Side-chain changes at a modelled antibody interface with HypA

The site on the hydrogenase nickel incorporation protein HypA (Terrabacteria group) posed a mixed chemical problem. Its helix and strands carried carboxylates beside aliphatic side chains, so a binder had to cover nonpolar surface while compensating charged groups for the water they lost. All structures and binding effects described here were computed, not measured.

Target sequence: MHEAGLARDLISKAEDLAIADGARRVTAVTVRIGALANVTGEHLREHFAEEAKGTLAEGAVVEVVQGPDGEGALSDPYSMDLLLVGIEVEEGG

Starting antibody Fv: VH: QVQLQQPGTELVKPGASVKLSCKASGYFSKSILIHWVKQRPGQGLEWIGHIGAYNGNTNYNEKFKRMATLTVDKSSSTAYMQLSSLTSEDSAVYYCARSRIYSPRGFKYWGQGTSVTVSS VL: EIQMTQTTSSLSASLGDRVTISCRASQDNIQFLNWYQQKPDGTVKLLIYYAVLLKSGVPSRFSGSGSGTDYSLTISNLEQEDIATYFCQQDFPLPYTFGGGTKLEIK

Structure prediction before any mutation:
């Protein structure tokens, strides 16, 4: 449930960016997961794959980058967040 | 594959201007940024600025703001950088490179660079 | 503006070695860091983006690591074609800045 909602939010943002760019397909999303966000990359990918069906992001690769852990998590301003860092879109028309 | 084509060399007299071109093999979409990067012989890379390939909006490194002017022609998929009032210290290779506004995934595509020589 | 420092300007290693190139940012830029390879002929290619992500088509012997202010590029199993100068670069915030480069030579 939590991961499914996060996945839907990511897809919505990725679609908005792709539509604004005039692109027809999102081929990848890059996500930074804060150490305190209580989300694993594996679970996020599973929910993303399911929630992306029928959207511009269907079949997109989810690239995951882990934020710092330990004391680094305490000084990371996004340690509790899941950030959409970027997307890749199909080139051309 | 996206390719960025730049002329190989430009020879320029001191005090003159030069307009460098960067032709993309594909069309410009709304999120594309074209960057310009300077490298003097044996030196590192310096970011000059970028231009939105579709909307023409620019950001400059303050170091270069008074000598560099970035423009774009969407119909020919070509970005331009004009360098004015050139001195021998402006002799360098000038690269163009491409990124996207919404996906700062580095400069994914680079031109081969234009070697500018400023001499009498 | 964020300063990028590569304290090692030149590095020699043997074929097959594991090589690590360091890069330090003057302040935490939340892993918005890229690595580029410049071949002797001047050709520049992106290797690593967002500190740790391998660009498609780049050999898997290249890897990036780091967060906060300390970042590294590692080349395992060094090959002849890896003779190049390697630059780190931050791309948030403006202005974008590059490290001074590390020239890799093979003995």
């Amino acid at each position: 449930m939590h991961e499914a909602g996060l996945a839907r939010d990511l897809i919505s943002k990725a679609e908005d960016l792709a539509i604004a760019d005039g692109a027809r397909r999102v081929t990848a999303v890059t996500v930074r997961i804060g150490a305190l966000a209580n989300v694993t990359g594996e679970h996020l990918r599973e929910h993303f794959a399911e929630e992306a069906k029928g959207t511009l992001a269907e079949g997109a690769v989810v690239e995951v980058v882990q934020g710092p852990d330990g004391e680094g998590a305490l000084s990371d301003p996004y340690s509790m967040d899941l950030l959409l860092v970027g997307i890749e879109v199909e080139e051309g028309g | 594959q996206v390719q960025l084509q730049q002329p190989g060399t430009e020879l320029v007299k001191p005090g003159a201007s030069v307009k460098l071109s960067c032709k993309a093999s594909g069309y410009f979409s709304k999120s594309i940024l074209i960057h310009w990067v300077k490298q003097r012989p044996g030196q590192g890379l310096e970011w000059i600025g970028h231009i939105g390939a579709y909307n023409g909006n620019t950001n400059y490194n303050e170091k270069f703001k008074r000598m560099a002017t970035l423009t774009v022609d969407k119909s020919s998929s070509t970005a331009y950088m004009q360098l004015s009032s050139l001195t021998s210290e402006d002799s360098a290779v000038y690269y163009c490179a491409r990124s996207r506004i919404y996906s700062p995934r580095g400069f994914k595509y680079w031109g081969q660079g234009t070697s500018v020589t400023v001499s009498s | 503006e964020i300063q990028m420092t590569q304290t090692t300007s030149s590095l020699s290693a043997s074929l097959g070695d594991r090589v690590t190139i360091s890069c330090r940012a003057s302040q935490d830029n939340i892993q918005f860091l890229n690595w580029y390879q410049q071949k002797p002929d001047g050709t520049v290619k992106l290797l690593i983006y967002y500190a740790v992500l391998l660009k498609s088509g780049v050999p898997s012997r290249f890897s990036g690591s780091g967060s906060g202010t300390d970042y590294s590029l590692t080349i395992s199993n060094l090959e002849q074609e890896d003779i190049a100068t390697y630059f780190c670069q931050q791309d948030f915030p403006l202005p974008y800045t590059f490290g001074g480069g590390t020239k890799l030579e093979i003995k």

Numbering is sequential along each chain. Binder residues are marked VH or VL, and unmarked residues belong to HypA. Each step modified the best design so far, called the parent sequence, and only improvements were carried forward.

Step 1 changed VL isoleucine 30 to lysine and VL tyrosine 49 to leucine, and predicted binding fell sharply. The isoleucine had rested against Arg32 and Tyr78, and the tyrosine had hydrogen-bonded to Glu63. No reliable pose emerged; repulsion from Arg32 or the missing hydroxyl may have contributed.

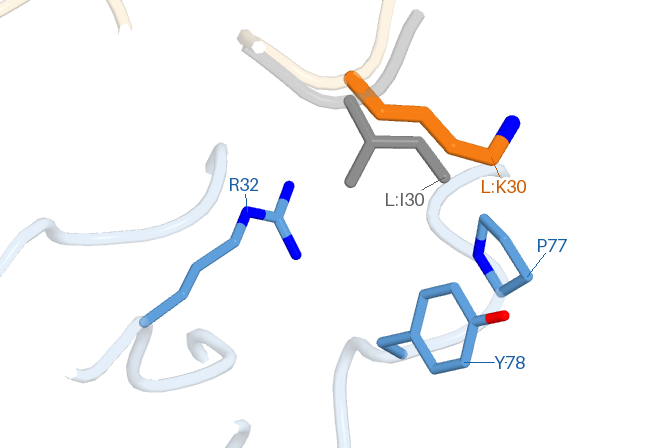
VL isoleucine 30 to lysine, overlaid on the parent pose near Arg32 and Tyr78, with the old side chain gray, the new orange and target residues blue. The close-ups each come from a single predicted structure, whose polar contacts are dashed; the description keeps to bonds found in a majority of the models.

In step 2, modelled binding after VH arginine 98 to lysine and VL isoleucine 30 to leucine was weaker. The lysine failed to keep the salt bridge to Glu91, and the leucine exchanged Arg32 for Pro77 while retaining Tyr78. Bonds from VH Arg105 to Thr30 and Glu63, and from the VH Lys30 backbone to Asp21, also disappeared.

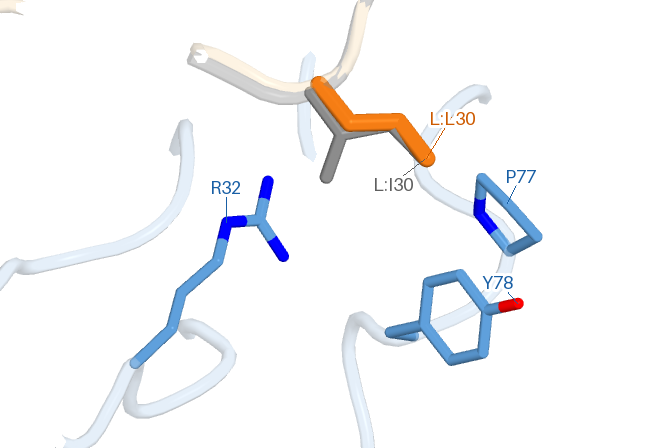
VL isoleucine 30 to leucine, with Arg32, Pro77 and Tyr78.

Step 3 modelled VH arginine 100 to tyrosine, which appeared to impair binding. Salt bridges to Asp21 and Glu91 gave way to a hydrogen bond with Glu91. A neutral phenol was probably a poor substitute for a cation between carboxylates.

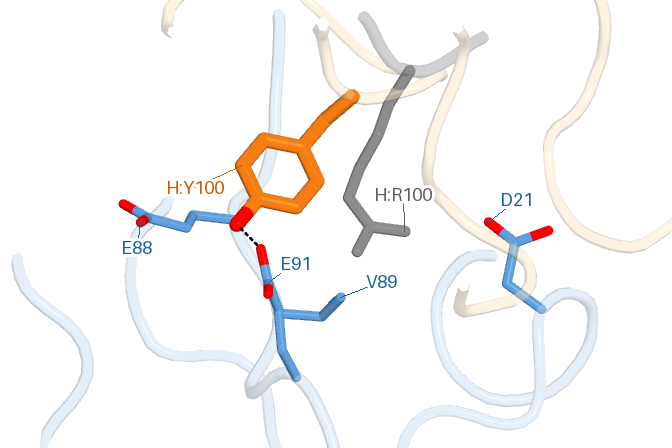
VH arginine 100 to tyrosine, with Asp21 and Glu91.

The step 4 variant, combining VH serine 31 to threonine, VL tyrosine 49 to asparagine and VL leucine 53 to valine, lost predicted affinity. The threonine preserved hydrogen bonding to Asp21, but the shorter asparagine and valine lost Glu63 and Val65, respectively. VH Arg105 and VH Lys30 shed the same bonds as in step 2, and a new salt bridge from VL Lys55 to Glu88 apparently did not compensate.

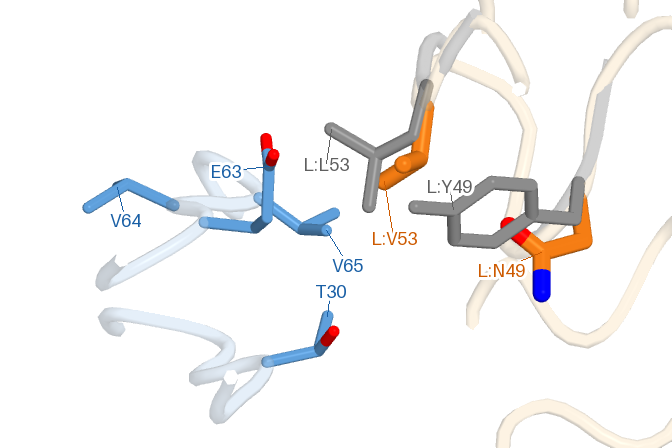
VL leucine 53 to valine and VL tyrosine 49 to asparagine, with Glu63 and Val65.

In step 5, the Fv with VH serine 103 to tyrosine was predicted to bind far more loosely. The serine had lain against Gly86, and the variant could not be placed with confidence, suggesting too little room for a ring beside this strand.

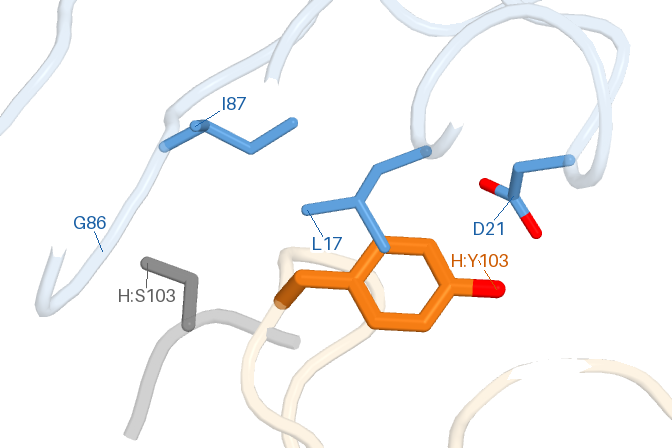
VH serine 103 to tyrosine, with Gly86 and Ile87.

With VH tyrosine 27 to arginine and VL tyrosine 50 to proline in step 6, computed association deteriorated greatly. VH Tyr27 had bonded to the Gly93 backbone, while VL Tyr50 had covered Arg32, Val65 and Val85. The new pose was uncertain, but proline may have uncovered that patch or distorted its loop.

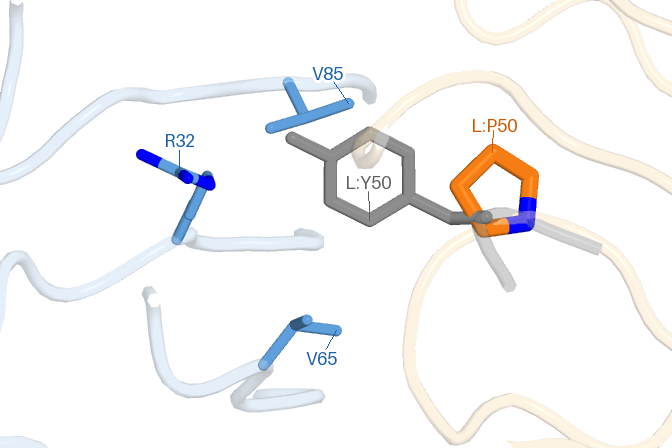
VL tyrosine 50 to proline, overlaid on the parent pose near Arg32, Val65 and Val85.

Step 7 changed VH tyrosine 27 to isoleucine, VH serine 31 to threonine and VH lysine 108 to arginine, and predicted binding went down. The threonine again held Asp21, but the isoleucine only grazed Gly93. The arginine, despite conserving charge, lost the lysine's salt bridge to Glu88.

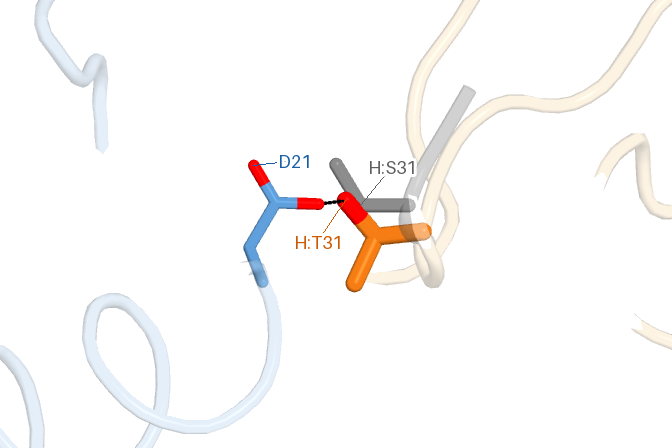
VH serine 31 to threonine, with Asp21.

In step 8, computed binding after VH arginine 100 to leucine was weaker. The leucine merely brushed Glu88, the bridges to Asp21 and Glu91 vanished, and VH Lys30 lost its backbone bond to Asp21. A hydrocarbon seemed ill suited to these acidic surroundings.

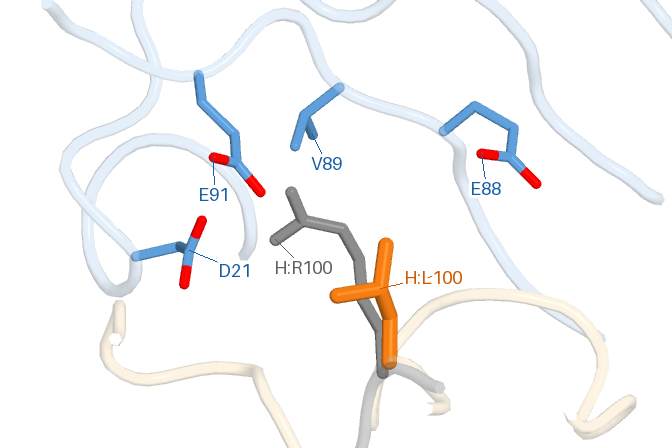
VH arginine 100 to leucine, with Asp21, Glu88 and Glu91.

Step 9 modelled VH tyrosine 27 to lysine, VH serine 29 to threonine and VH serine 31 to glycine, which together appeared to enhance binding greatly. This loop gave up its hydrogen bonds to Gly93 and Asp21, while VH Arg105 lost Thr30 and VH Lys108 lost Glu88. In exchange, VH Arg100 met Val89, VH Tyr102 met Ala20, and VH Ser103 hydrogen-bonded to Glu88. The third VH loop may have seated better, although the contacts did not readily explain so large a gain. All three changes entered the parent sequence.

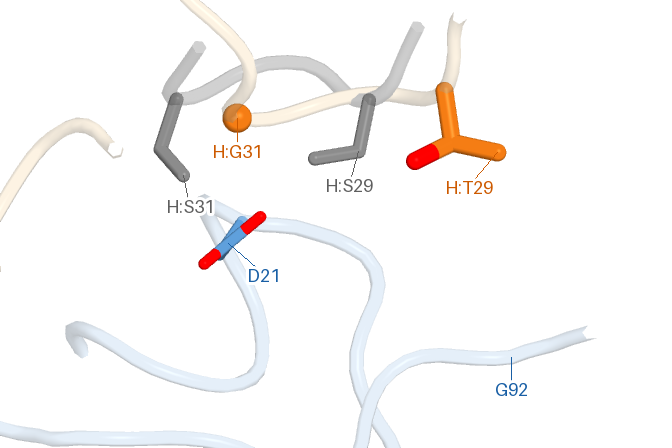
VH serine 31 to glycine and VH serine 29 to threonine, with Asp21 and Gly92.

The step 10 variant, VH tyrosine 102 to histidine, gained predicted affinity and became the parent sequence. Histidine kept the Leu17 contact and the backbone hydrogen bond with Ile87, released Ala20 and hydrogen-bonded to Asp21, which lost its bridge to VH Arg100. The smaller polar ring plausibly suited this boundary between nonpolar and acidic surface.

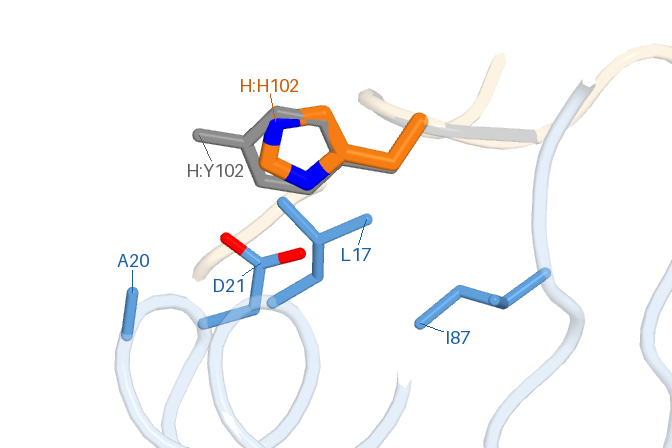
VH tyrosine 102 to histidine, with Leu17, Asp21 and Ile87.

In step 11, the Fv with VH threonine 29 to serine and VH lysine 30 to arginine was expected to bind much like the parent sequence. Neither hydroxyl residue made a lasting contact, and arginine leaned on Asp21 as lysine had. Neither change was kept.

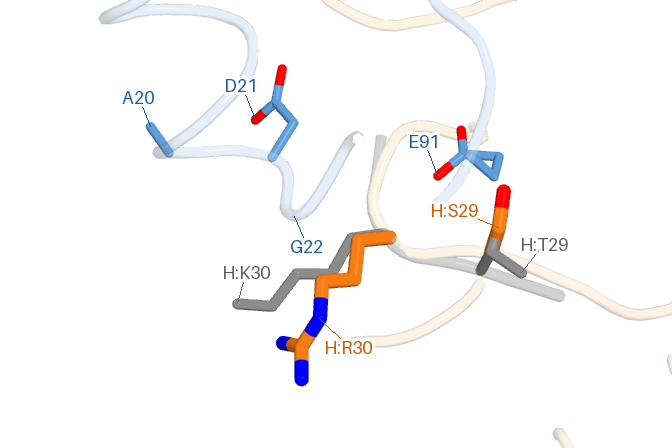
VH lysine 30 to arginine and VH threonine 29 to serine, with Asp21 and Glu91.

With VH arginine 100 to methionine in step 12, modelled association deteriorated. Arginine had contacted Val89 and paired with Glu91, whereas methionine scarcely reached Glu91. As with tyrosine and leucine, the missing charge was a likely cause.

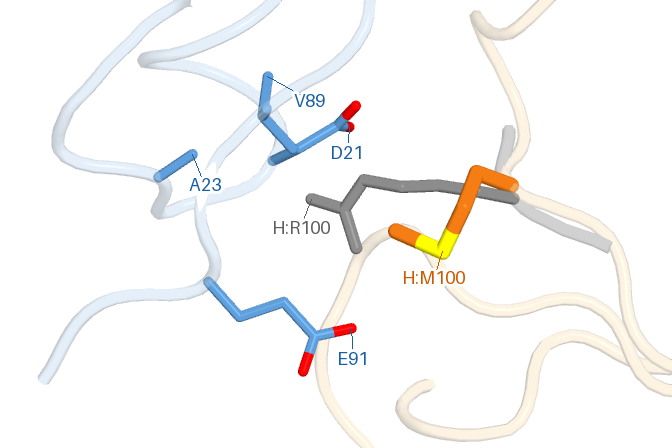
VH arginine 100 to methionine, with Val89 and Glu91.

Step 13 changed only VH threonine 29 to serine, and predicted binding stayed about level. Neither residue engaged HypA steadily, so the methyl group seemed unimportant. Threonine remained.

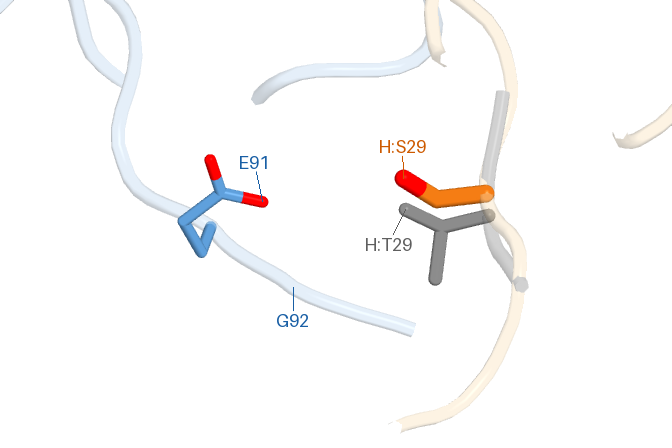
VH threonine 29 to serine, with Glu91 and Gly92.

In step 14, computed binding after VH serine 103 to tyrosine, VH arginine 105 to tyrosine and VL tyrosine 50 to tryptophan was much weaker, with no dependable pose. The serine had bonded to Glu88, the arginine had bridged Glu63 and Glu88, and the tyrosine had covered Arg32, Val65 and Val85. The serine change alone had been severely unfavorable in step 5, so the others could not be judged.

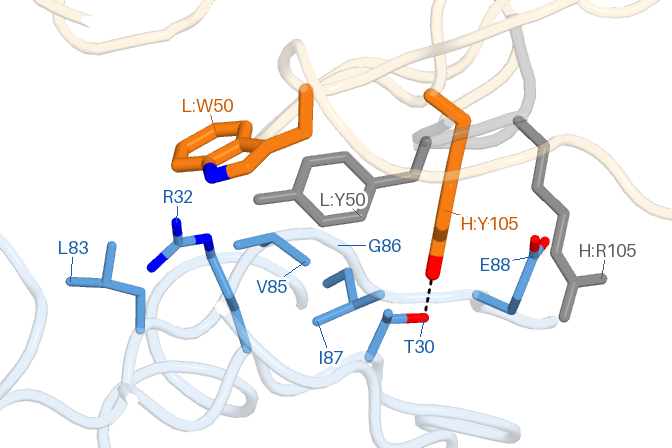
VH arginine 105 to tyrosine and VL tyrosine 50 to tryptophan, with Arg32, Val85 and Glu88.

Step 15 modelled VH proline 104 to tyrosine, VH arginine 105 to histidine and VL isoleucine 30 to tryptophan, which appeared to impair binding severely. The proline had touched Thr30 and Gly86, and the isoleucine Arg32, Pro77 and Tyr78. Crowding there and loss of the arginine's salt bridges were possible causes, but the pose was unresolved.

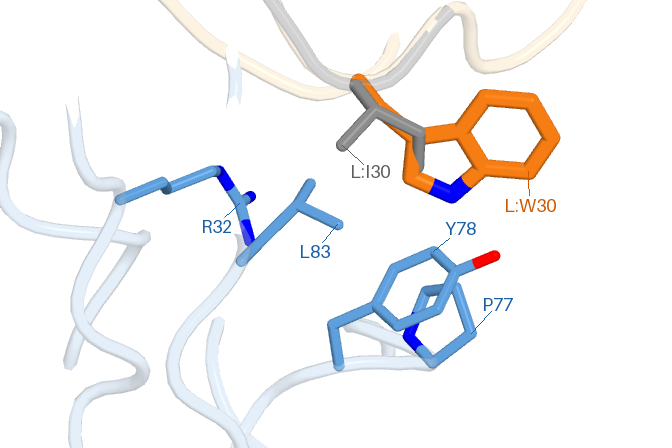
VL isoleucine 30 to tryptophan, overlaid on the parent pose near Arg32, Pro77 and Tyr78.

The step 16 variant, VH isoleucine 101 to arginine with VH proline 104 to valine, gained predicted affinity. Where isoleucine had only skimmed Asp21, arginine formed a salt bridge, and VH His102 lost its bond to that carboxylate. Valine kept Thr30 and exchanged Gly86 for Val85, perhaps a better nonpolar match. Both changes joined the parent sequence.

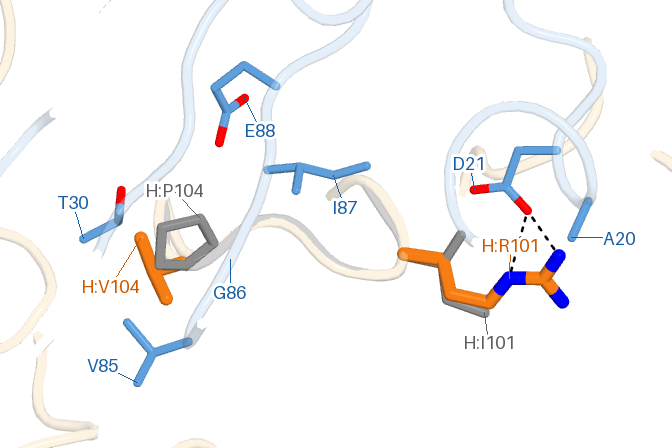
VH proline 104 to valine and VH isoleucine 101 to arginine, with Asp21, Thr30 and Val85.

In step 17, the Fv with VH lysine 30 to proline, VH glycine 31 to glutamate and VL glutamine 31 to valine was predicted to bind far more loosely. Both VH residues had bordered Asp21, and the glutamine had hydrogen-bonded to Arg32. Without a trustworthy pose, backbone strain, charge repulsion and loss of that bond all remained possible.

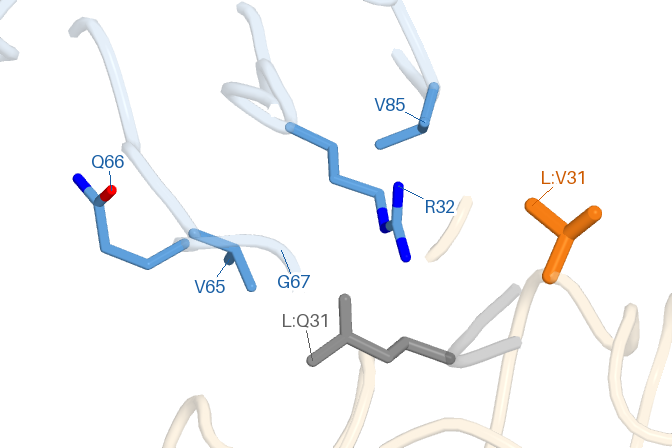
VL glutamine 31 to valine, overlaid on the parent pose near Arg32 and Val65.

With VH threonine 29 to serine and VH arginine 101 to glutamine in step 18, modelled association seemed to hold. Serine lost a hydrogen bond that threonine had by then formed with Glu91, and glutamine hardly reached Asp21. VH Arg100 lost packing against Glu91, while VH Arg98 gained a bridge to it. The Asp21 salt bridge therefore seemed dispensable or replaceable. Neither change was kept.

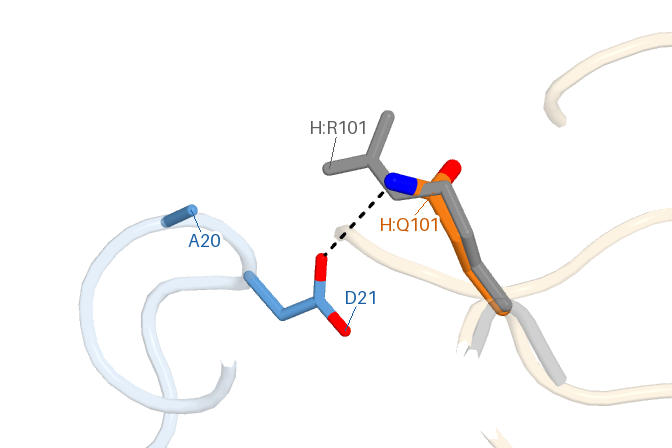
VH arginine 101 to glutamine, with Ala20 and Asp21.

The best design combined the changes of steps 9, 10 and 16, had a confidently modelled interface, and was predicted to bind far better than the starting Fv.

Final sequence: VH: QVQLQQPGTELVKPGASVKLSCKASGKFTKGILIHWVKQRPGQGLEWIGHIGAYNGNTNYNEKFKRMATLTVDKSSSTAYMQLSSLTSEDSAVYYCARSRRHSVRGFKYWGQGTSVTVSS VL: EIQMTQTTSSLSASLGDRVTISCRASQDNIQFLNWYQQKPDGTVKLLIYYAVLLKSGVPSRFSGSGSGTDYSLTISNLEQEDIATYFCQQDFPLPYTFGGGTKLEIK

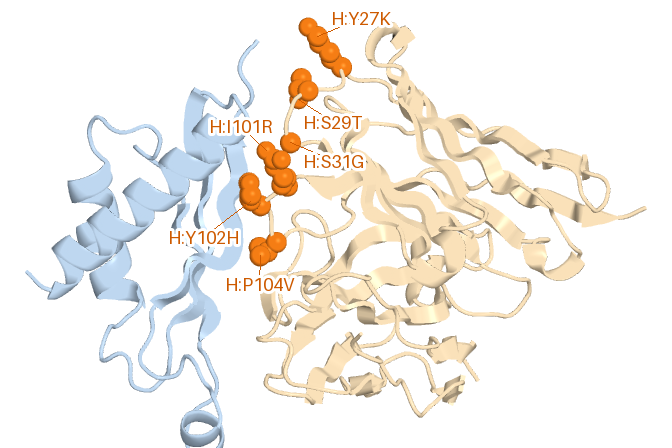
The whole final complex, with HypA pale blue, the Fv pale orange and side chains that differ from the start as orange spheres.

Overall, the predictions favored a cationic third VH loop, with VH Arg100 paired with Glu91 and VH Arg105 with Glu63 and Glu88, although only the former was tested alone. Between them, the preferred design had arginine or glutamine at VH 101 near Asp21, histidine at VH 102 against Leu17 and the Ile87 backbone, a small hydroxyl side chain at VH 103 and a compact nonpolar one at VH 104. VH Lys27, VH Thr29 and VH Gly31 were favored as a group. VL Ile30, VL Tyr50 and VL Leu53 supplied packing around Arg32 and Val65, while VL Gln31 and VL Tyr49 hydrogen-bonded to Arg32 and Glu63, respectively. The predictions argued against neutral residues at VH 100, an aromatic ring at VH 103 and, on evidence from combined changes only, disturbing these VL contacts or placing an acid beside Asp21.